The surface of this YhbY family RNA-binding protein from Thermosphaera aggregans poses a mixed chemical problem: small hydrophobic side chains lie among acidic and basic ones, spread over helices and loops. A binder must compensate for the water it displaces from each.

The target's sequence: MDEEVRGEDFRERLKERRRGKVDIRIGKKGVTESLLEEVRRRLEKQGVVKVKVLKSARAEPGFNREEFAEEVARAVGGVLREVKGYTFIIVKKDR

The starting design, a 67-residue helical minibinder: SREEMEEAIKELHALIRSLKAAVRIVEGLKRGGALPRKTADKIIQTLYVGIVLAGNAAQDIYNEINQ

Folding the sequences together gives this model.
């Protein structure tokens, strides 16, 4: 697949997430090994994943949304692209 | 007891801080060439899995205290 077509597909998928599409919601169970595997799977298949952190997953005092987003991104081997409220977008790492 | 649960939360956050310190050391080894890039990246990713899971455990204990 040539570079130009692949870039357009990625940009369209990123645009959908910036418009509001959420792939994964982190709720009461929080971040489990199975959740991390699902994030990795979506990153591999689509190059982009949008995650929403629900209130039940962030009740502890001192919750830092930017720090959390970076930690999850690093844990799945992705790159944090943006943080907006309690959502964040991770993209596949270029190699 | 509640006191024991609060101590566990504190210890989990101390663990997270130690794991992040280890990340910084591995990043230095990567920059200095003592570790191959792929090896360093894998170690850092593994350390971050530990960080996020420890944070989840602390959140679980917090929820038990404040259910």
């Amino acid at each position: 697949m040539d570079e130009e077509v692949r870039g357009e597909d990625f940009r369209e998928r990123l645009k959908e997430r910036r418009r509001g599409k959420v792939d994964i919601r982190i709720g009461k169970k929080g971040v489990t090994e199975s959740l991390l595997e699902e994030v990795r799977r979506r990153l591999e298949k689509q190059g982009v994943v949008k995650v929403k952190v629900l209130k039940s997953a962030r009740a502890e005092p001192g919750f830092n949304r930017e720090e959390f987003a970076e930690e999850v991104a690093r844990a799945v081997g992705g790159v944090l692209r943006e943080v907006k409220g309690y959502t964040f977008i991770i993209v596949k790492k270029d190699r | 007891s509640r006191e024991e649960m609060e101590e566990a939360i504190k210890e989990l956050h101390a663990l997270i801080r130690s794991l992040k310190a280890a990340v910084r050391i591995v990043e230095g080894l990567k920059r200095g060439g003592a570790l191959p890039r792929k090896t360093a990246d894998k170690i850092i990713q593994t350390l971050y899995v530990g960080i996020v899971l420890a944070g989840n455990a602390a959140q679980d204990i917090y929820n038990e205290i404040n259910q």

All structures and binding effects here are computed, not measured. Each step alters the template, meaning the best design so far. Residues belong to the binder unless labelled as the target's.

## Step 1

On helix 2, Q45 hydrogen-bonds to the backbone of target A75, and I51 rests against target E71. Is binding preserved in the Q45→T/I51→N variant?

No, predicted binding is greatly reduced. No reliable bound arrangement emerges. Threonine may be too short and asparagine too polar, but their effects cannot be separated.

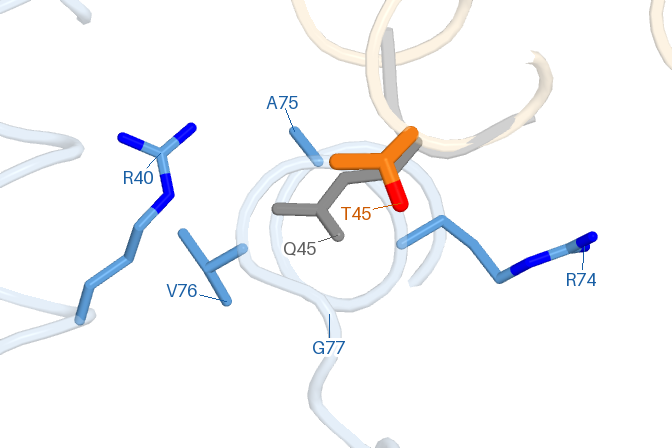
Q45→T overlaid on the template's pose near target A75 and G77, with the old side chain gray, the new one orange and target residues blue. Each close-up shows one of several predicted models, with close polar atoms joined by dashes; the text goes by what most predictions agree on, which may be fewer bonds.

## Step 2

Q59, on helix 2, hydrogen-bonds to the backbone of target A59 and E60. Would the Q59→R variant bind better or worse than the template?

Better, by prediction, and it becomes the template. Arginine bonds instead to the backbone of target K28, K29 and S56, its reach and multiple donors probably bridging two target segments.

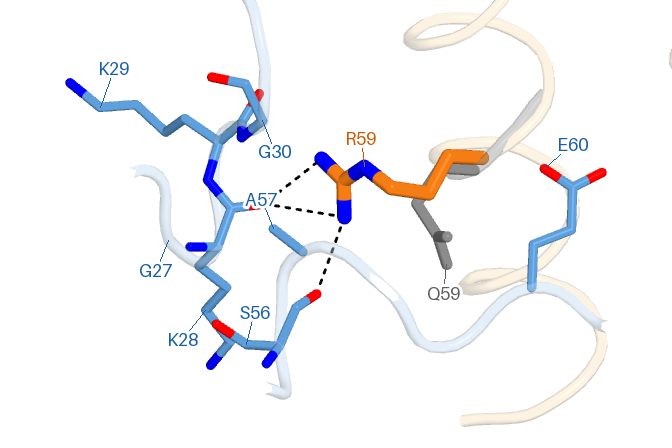
Q59→R beside target K28, K29, S56 and E60.

## Step 3

Y48, on helix 2, lies against target E71, R74 and A75. If Y48→Q were made, would binding suffer?

Yes, binding is expected to suffer. Glutamine keeps target R74 and A75 but loses target E71, suggesting that a broad ring covers this helix better.

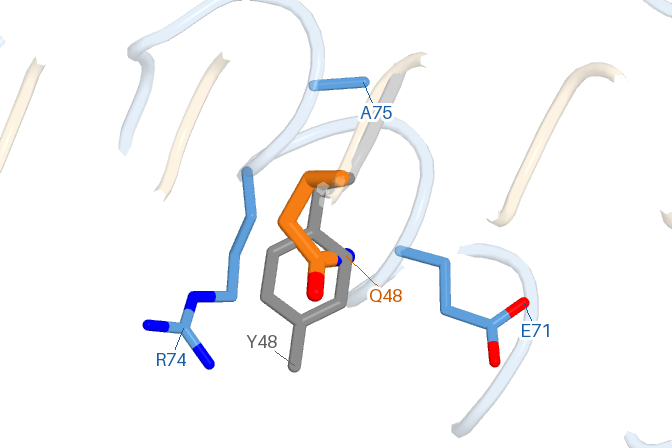
Y48→Q against target E71, R74 and A75.

## Step 4

On helix 2, D41 forms a salt bridge with target K93, and A58 grazes target E60. If D41→E/A58→G were the only difference from the template, would binding remain the same?

Yes, modelled binding is about the same, and the template stays. Glutamate preserves the bridge, and the methyl group lost at 58 had little contact to give up.

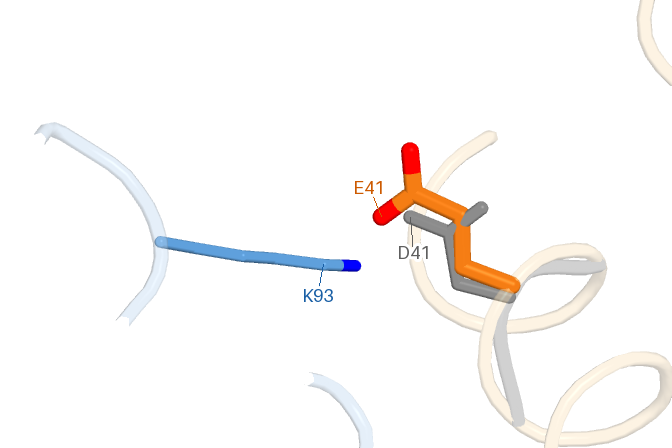
D41→E beside target K93.

## Step 5

R59 bonds to target backbone, while Y62, late in helix 2, covers target A59, E60 and P61. Would R59→D/Y62→N be a gain or a loss for binding?

A large predicted loss. D59 sits near target E60, and N62 scarcely reaches the loop. Repulsion between the acids and lost ring packing may both contribute.

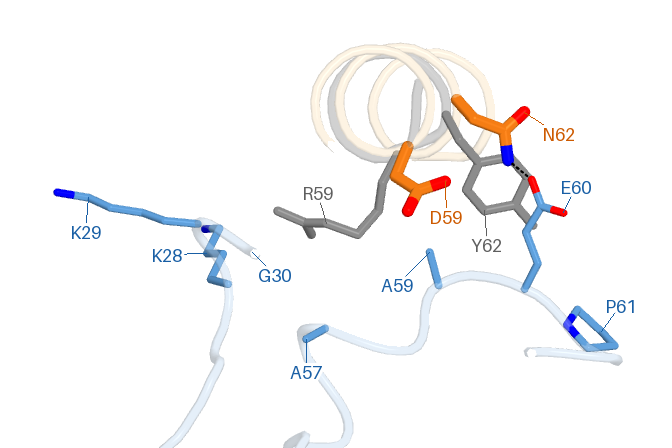
R59→D/Y62→N near target A59, E60 and P61.

## Step 6

E27, on helix 1, pairs with target R74, and Q45 contacts target A75 and G77. Is binding preserved with E27→D/Q45→N?

No, it falls sharply in the prediction. Each side chain is one carbon shorter, apparently too short: D27 loses the salt bridge and N45 the backbone hydrogen bond. This step alone cannot apportion the cost.

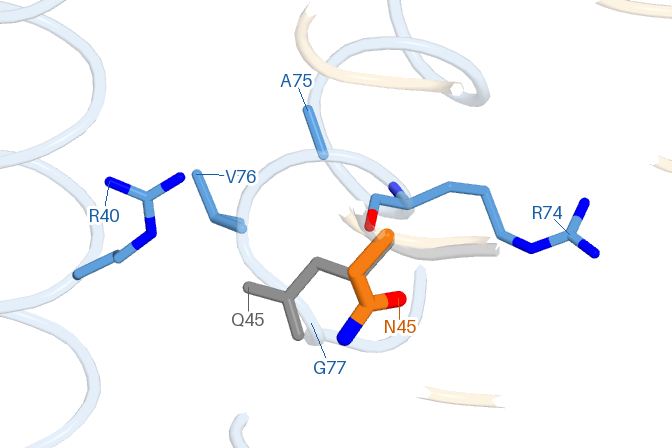
Q45→N near target R74, A75 and G77.

## Step 7

V52, midway along helix 2, nestles among target V31, L36, E71, V72 and A75. Would the V52→D variant bind better or worse?

Far worse, as computed, with no dependable placement on the target. The likely cause is burying a negative charge in a mostly hydrophobic patch beside a glutamate.

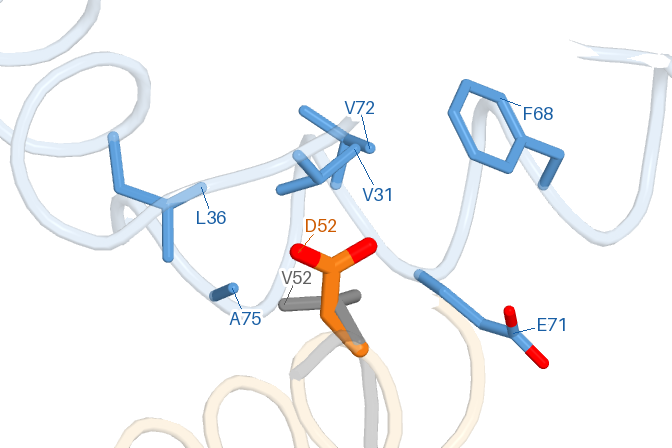
V52→D overlaid on the template's pose among target V31, L36, E71, V72 and A75.

## Step 8

G55, on helix 2, only brushes target E60, while R59 bonds to target backbone. If G55→H/R59→I were made, would binding suffer?

Yes, predicted binding suffers. H55 gains a hydrogen bond to target E71, but I59 merely leans on target A57, and V52 loses some packing. These losses may outweigh the new bond.

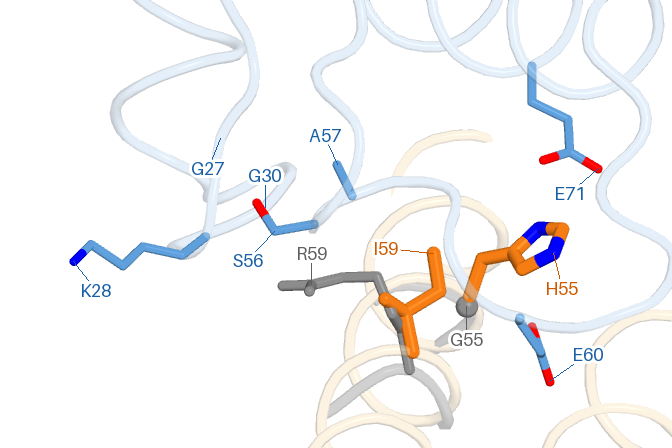
G55→H/R59→I near target A57, E60 and E71.

## Step 9

R59 bonds to the backbone of target K28, K29 and S56, and Y62 covers the loop at target A59 to P61. With R59→F/Y62→M as the only difference, would binding remain the same?

No, it is expected to decrease. F59 touches target G30 and A57 but cannot donate side-chain hydrogen bonds, and M62 hardly meets the loop. Hydrophobic bulk seems a poor replacement for those contacts.

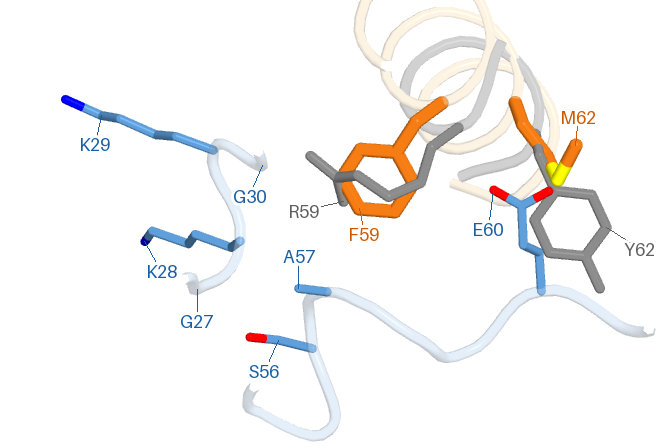
R59→F/Y62→M near target G30, A57 and E60.

## Step 10

L53, on helix 2, touches target T32 and E33, and Y62 spans target A59 to P61. Would L53→F/Y62→L be a gain or a loss?

A modelled loss. F53 adds target L36, but V52 loses that residue and target A75, while L62 retains only target E60. Crowding near V52, thinner loop coverage or both could be responsible.

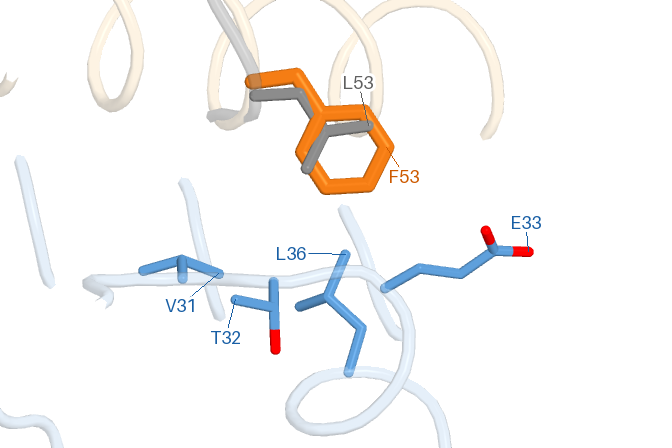
L53→F beside target T32, E33 and L36.

## Step 11

D60, on helix 2, has no lasting contact with the target. Is binding preserved in the D60→L variant?

Preserved and improved, by prediction, so this becomes the template. Leucine settles against target K29, plausibly using the lysine's hydrocarbon stem. Nearby shifts may also help: N63 bonds to the backbone of target S56, and R59 now rests on target E60 and F68.

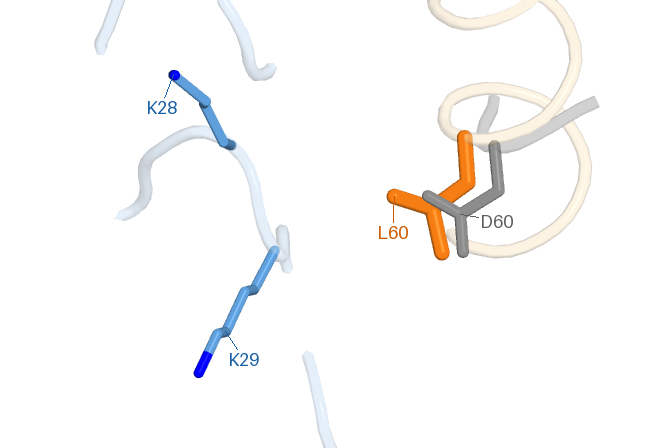
D60→L beside target K28 and K29.

## Step 12

Y62 still covers target A59, E60 and P61. Would the Y62→H variant bind better or worse than the template?

Worse, as modelled. Histidine touches only target E60, and H13 and L60 each lose a contact. This lone substitution suggests that the loop prefers tyrosine's larger ring.

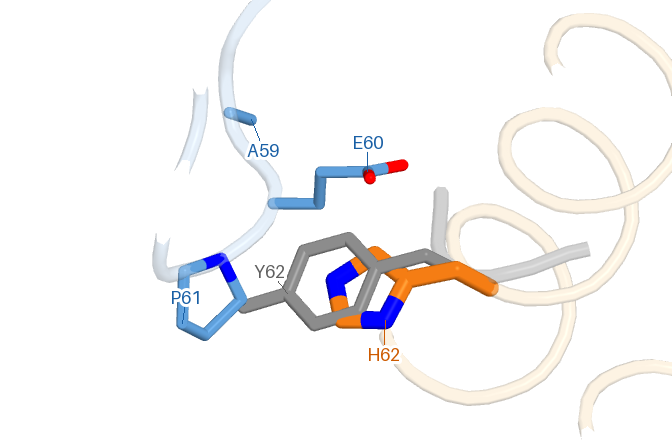
Y62→H against target A59, E60 and P61.

## Step 13

E11, on helix 1, makes no consistent target contact, and R59 rests on target E60 and F68. If E11→R/R59→N were made, would binding suffer?

No, predicted binding improves, and both substitutions enter the template. N59 bonds to the backbone of target S56, A59 and E60, so its compact amide appears to fit this turn. R11 still makes no consistent contact, though a longer-range charge effect cannot be excluded.

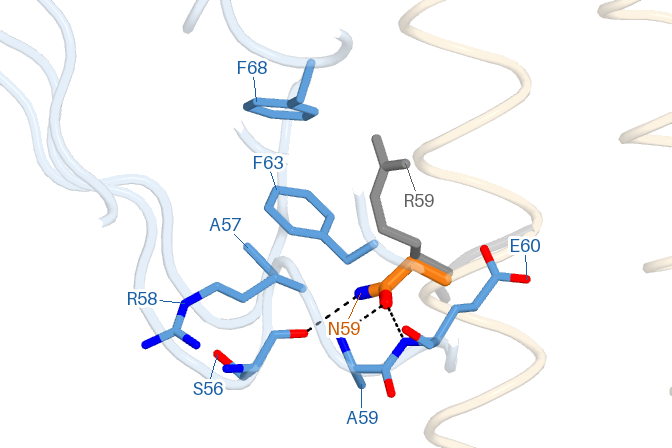
R59→N among target S56, A57, A59 and E60.

## Step 14

Y48 covers target E71, R74 and A75, and I51 also touches target E71. If Y48→F/I51→R were the only difference, would binding remain the same?

No, computed binding decreases. F48 keeps the ring's contacts, and R51 forms a salt bridge with target E71 as K20 loses its own. That trade may gain nothing, and the missing hydroxyl could also matter.

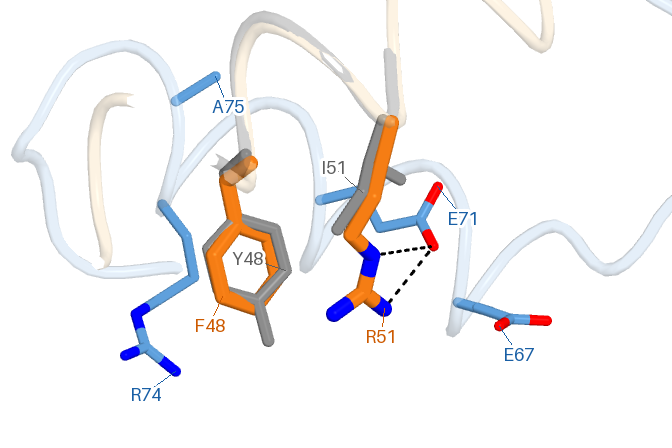
Y48→F/I51→R near target E67, E71, R74 and A75.

## Step 15

E27 forms a salt bridge with target R74. Would E27→N be a gain or a loss?

Neither, by prediction, and the template is kept. The bridge disappears at little apparent cost, perhaps because water competes well for these charges.

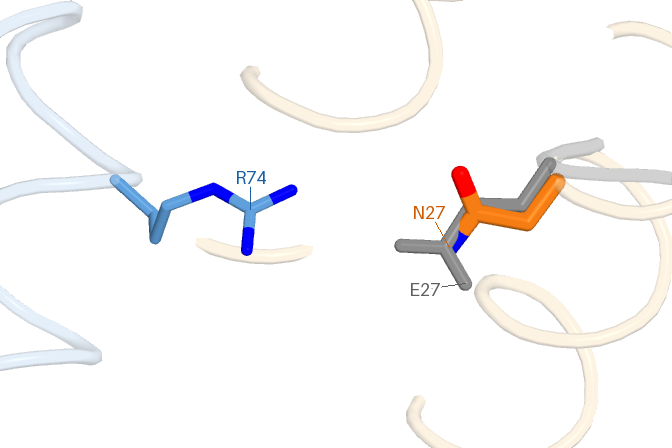
E27→N near target R74.

## Step 16

The template's E27 still pairs with target R74. Is binding preserved with E27→D?

Yes, modelled binding is essentially preserved, and the template stays. Again the bridge is lost. This points to Q45→N as the likelier cause of the drop in step 6, although the template has since changed.

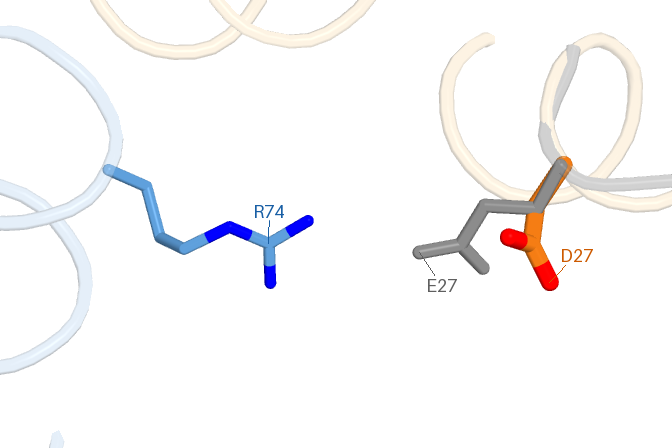
E27→D near target R74.

## Step 17

N56, on helix 2, bonds to the backbone of target K29 and V31, while L60 now only skims target K28 and K29. Would the N56→W/L60→S variant bind better or worse?

Far worse, as predicted. W56 touches target I26, G30, V31, A57 and F68 but forfeits the hydrogen bonds, and S60 loses contact. N59 and N63 also release target S56, suggesting that the bulky ring disrupts a polar network, though neither substitution is tested alone.

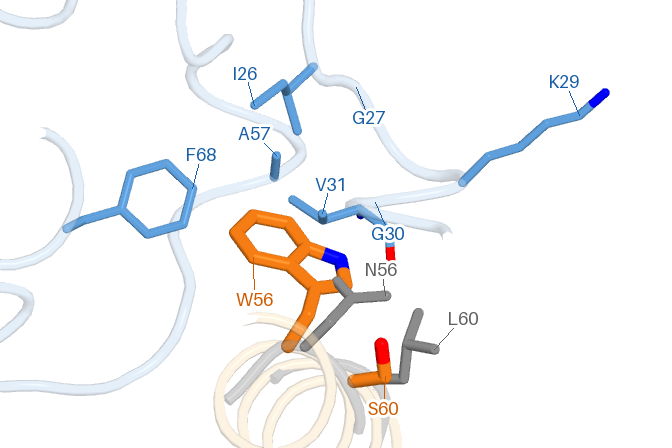
N56→W/L60→S near target K29, G30, V31 and F68.

## What the target favors

The best design comes from step 13 and carries E11→R/Q59→N/D60→L relative to the start, with far better predicted binding.

Its sequence: SREEMEEAIKRLHALIRSLKAAVRIVEGLKRGGALPRKTADKIIQTLYVGIVLAGNAANLIYNEINQ

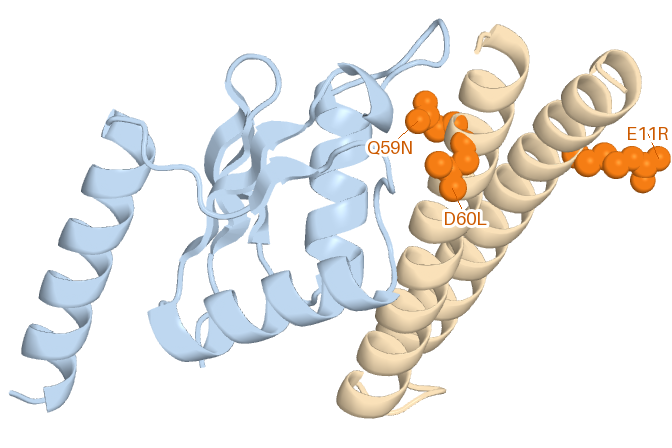
The final complex, with the target pale blue, the binder pale orange and the side chains that differ from the start as orange spheres.

The predictions favor an interface carried by helix 2. At its center they want hydrophobic V52 against target V31 and V72, with a broad ring at 48 over the target helix and tyrosine at 62 over the loop around target P61. Leucine is preferred to aspartate at 60, and aliphatic residues remain at 49, 51 and 53.

Around this packing, they favor amides sized to reach target backbone: Q45, N56 and N59, although that evidence comes from paired substitutions. The salt bridge from 27 appears dispensable. They argue against an acid at 52, and probably at 59, against smaller residues at 45 or 62, and against trading backbone hydrogen bonds for bulk.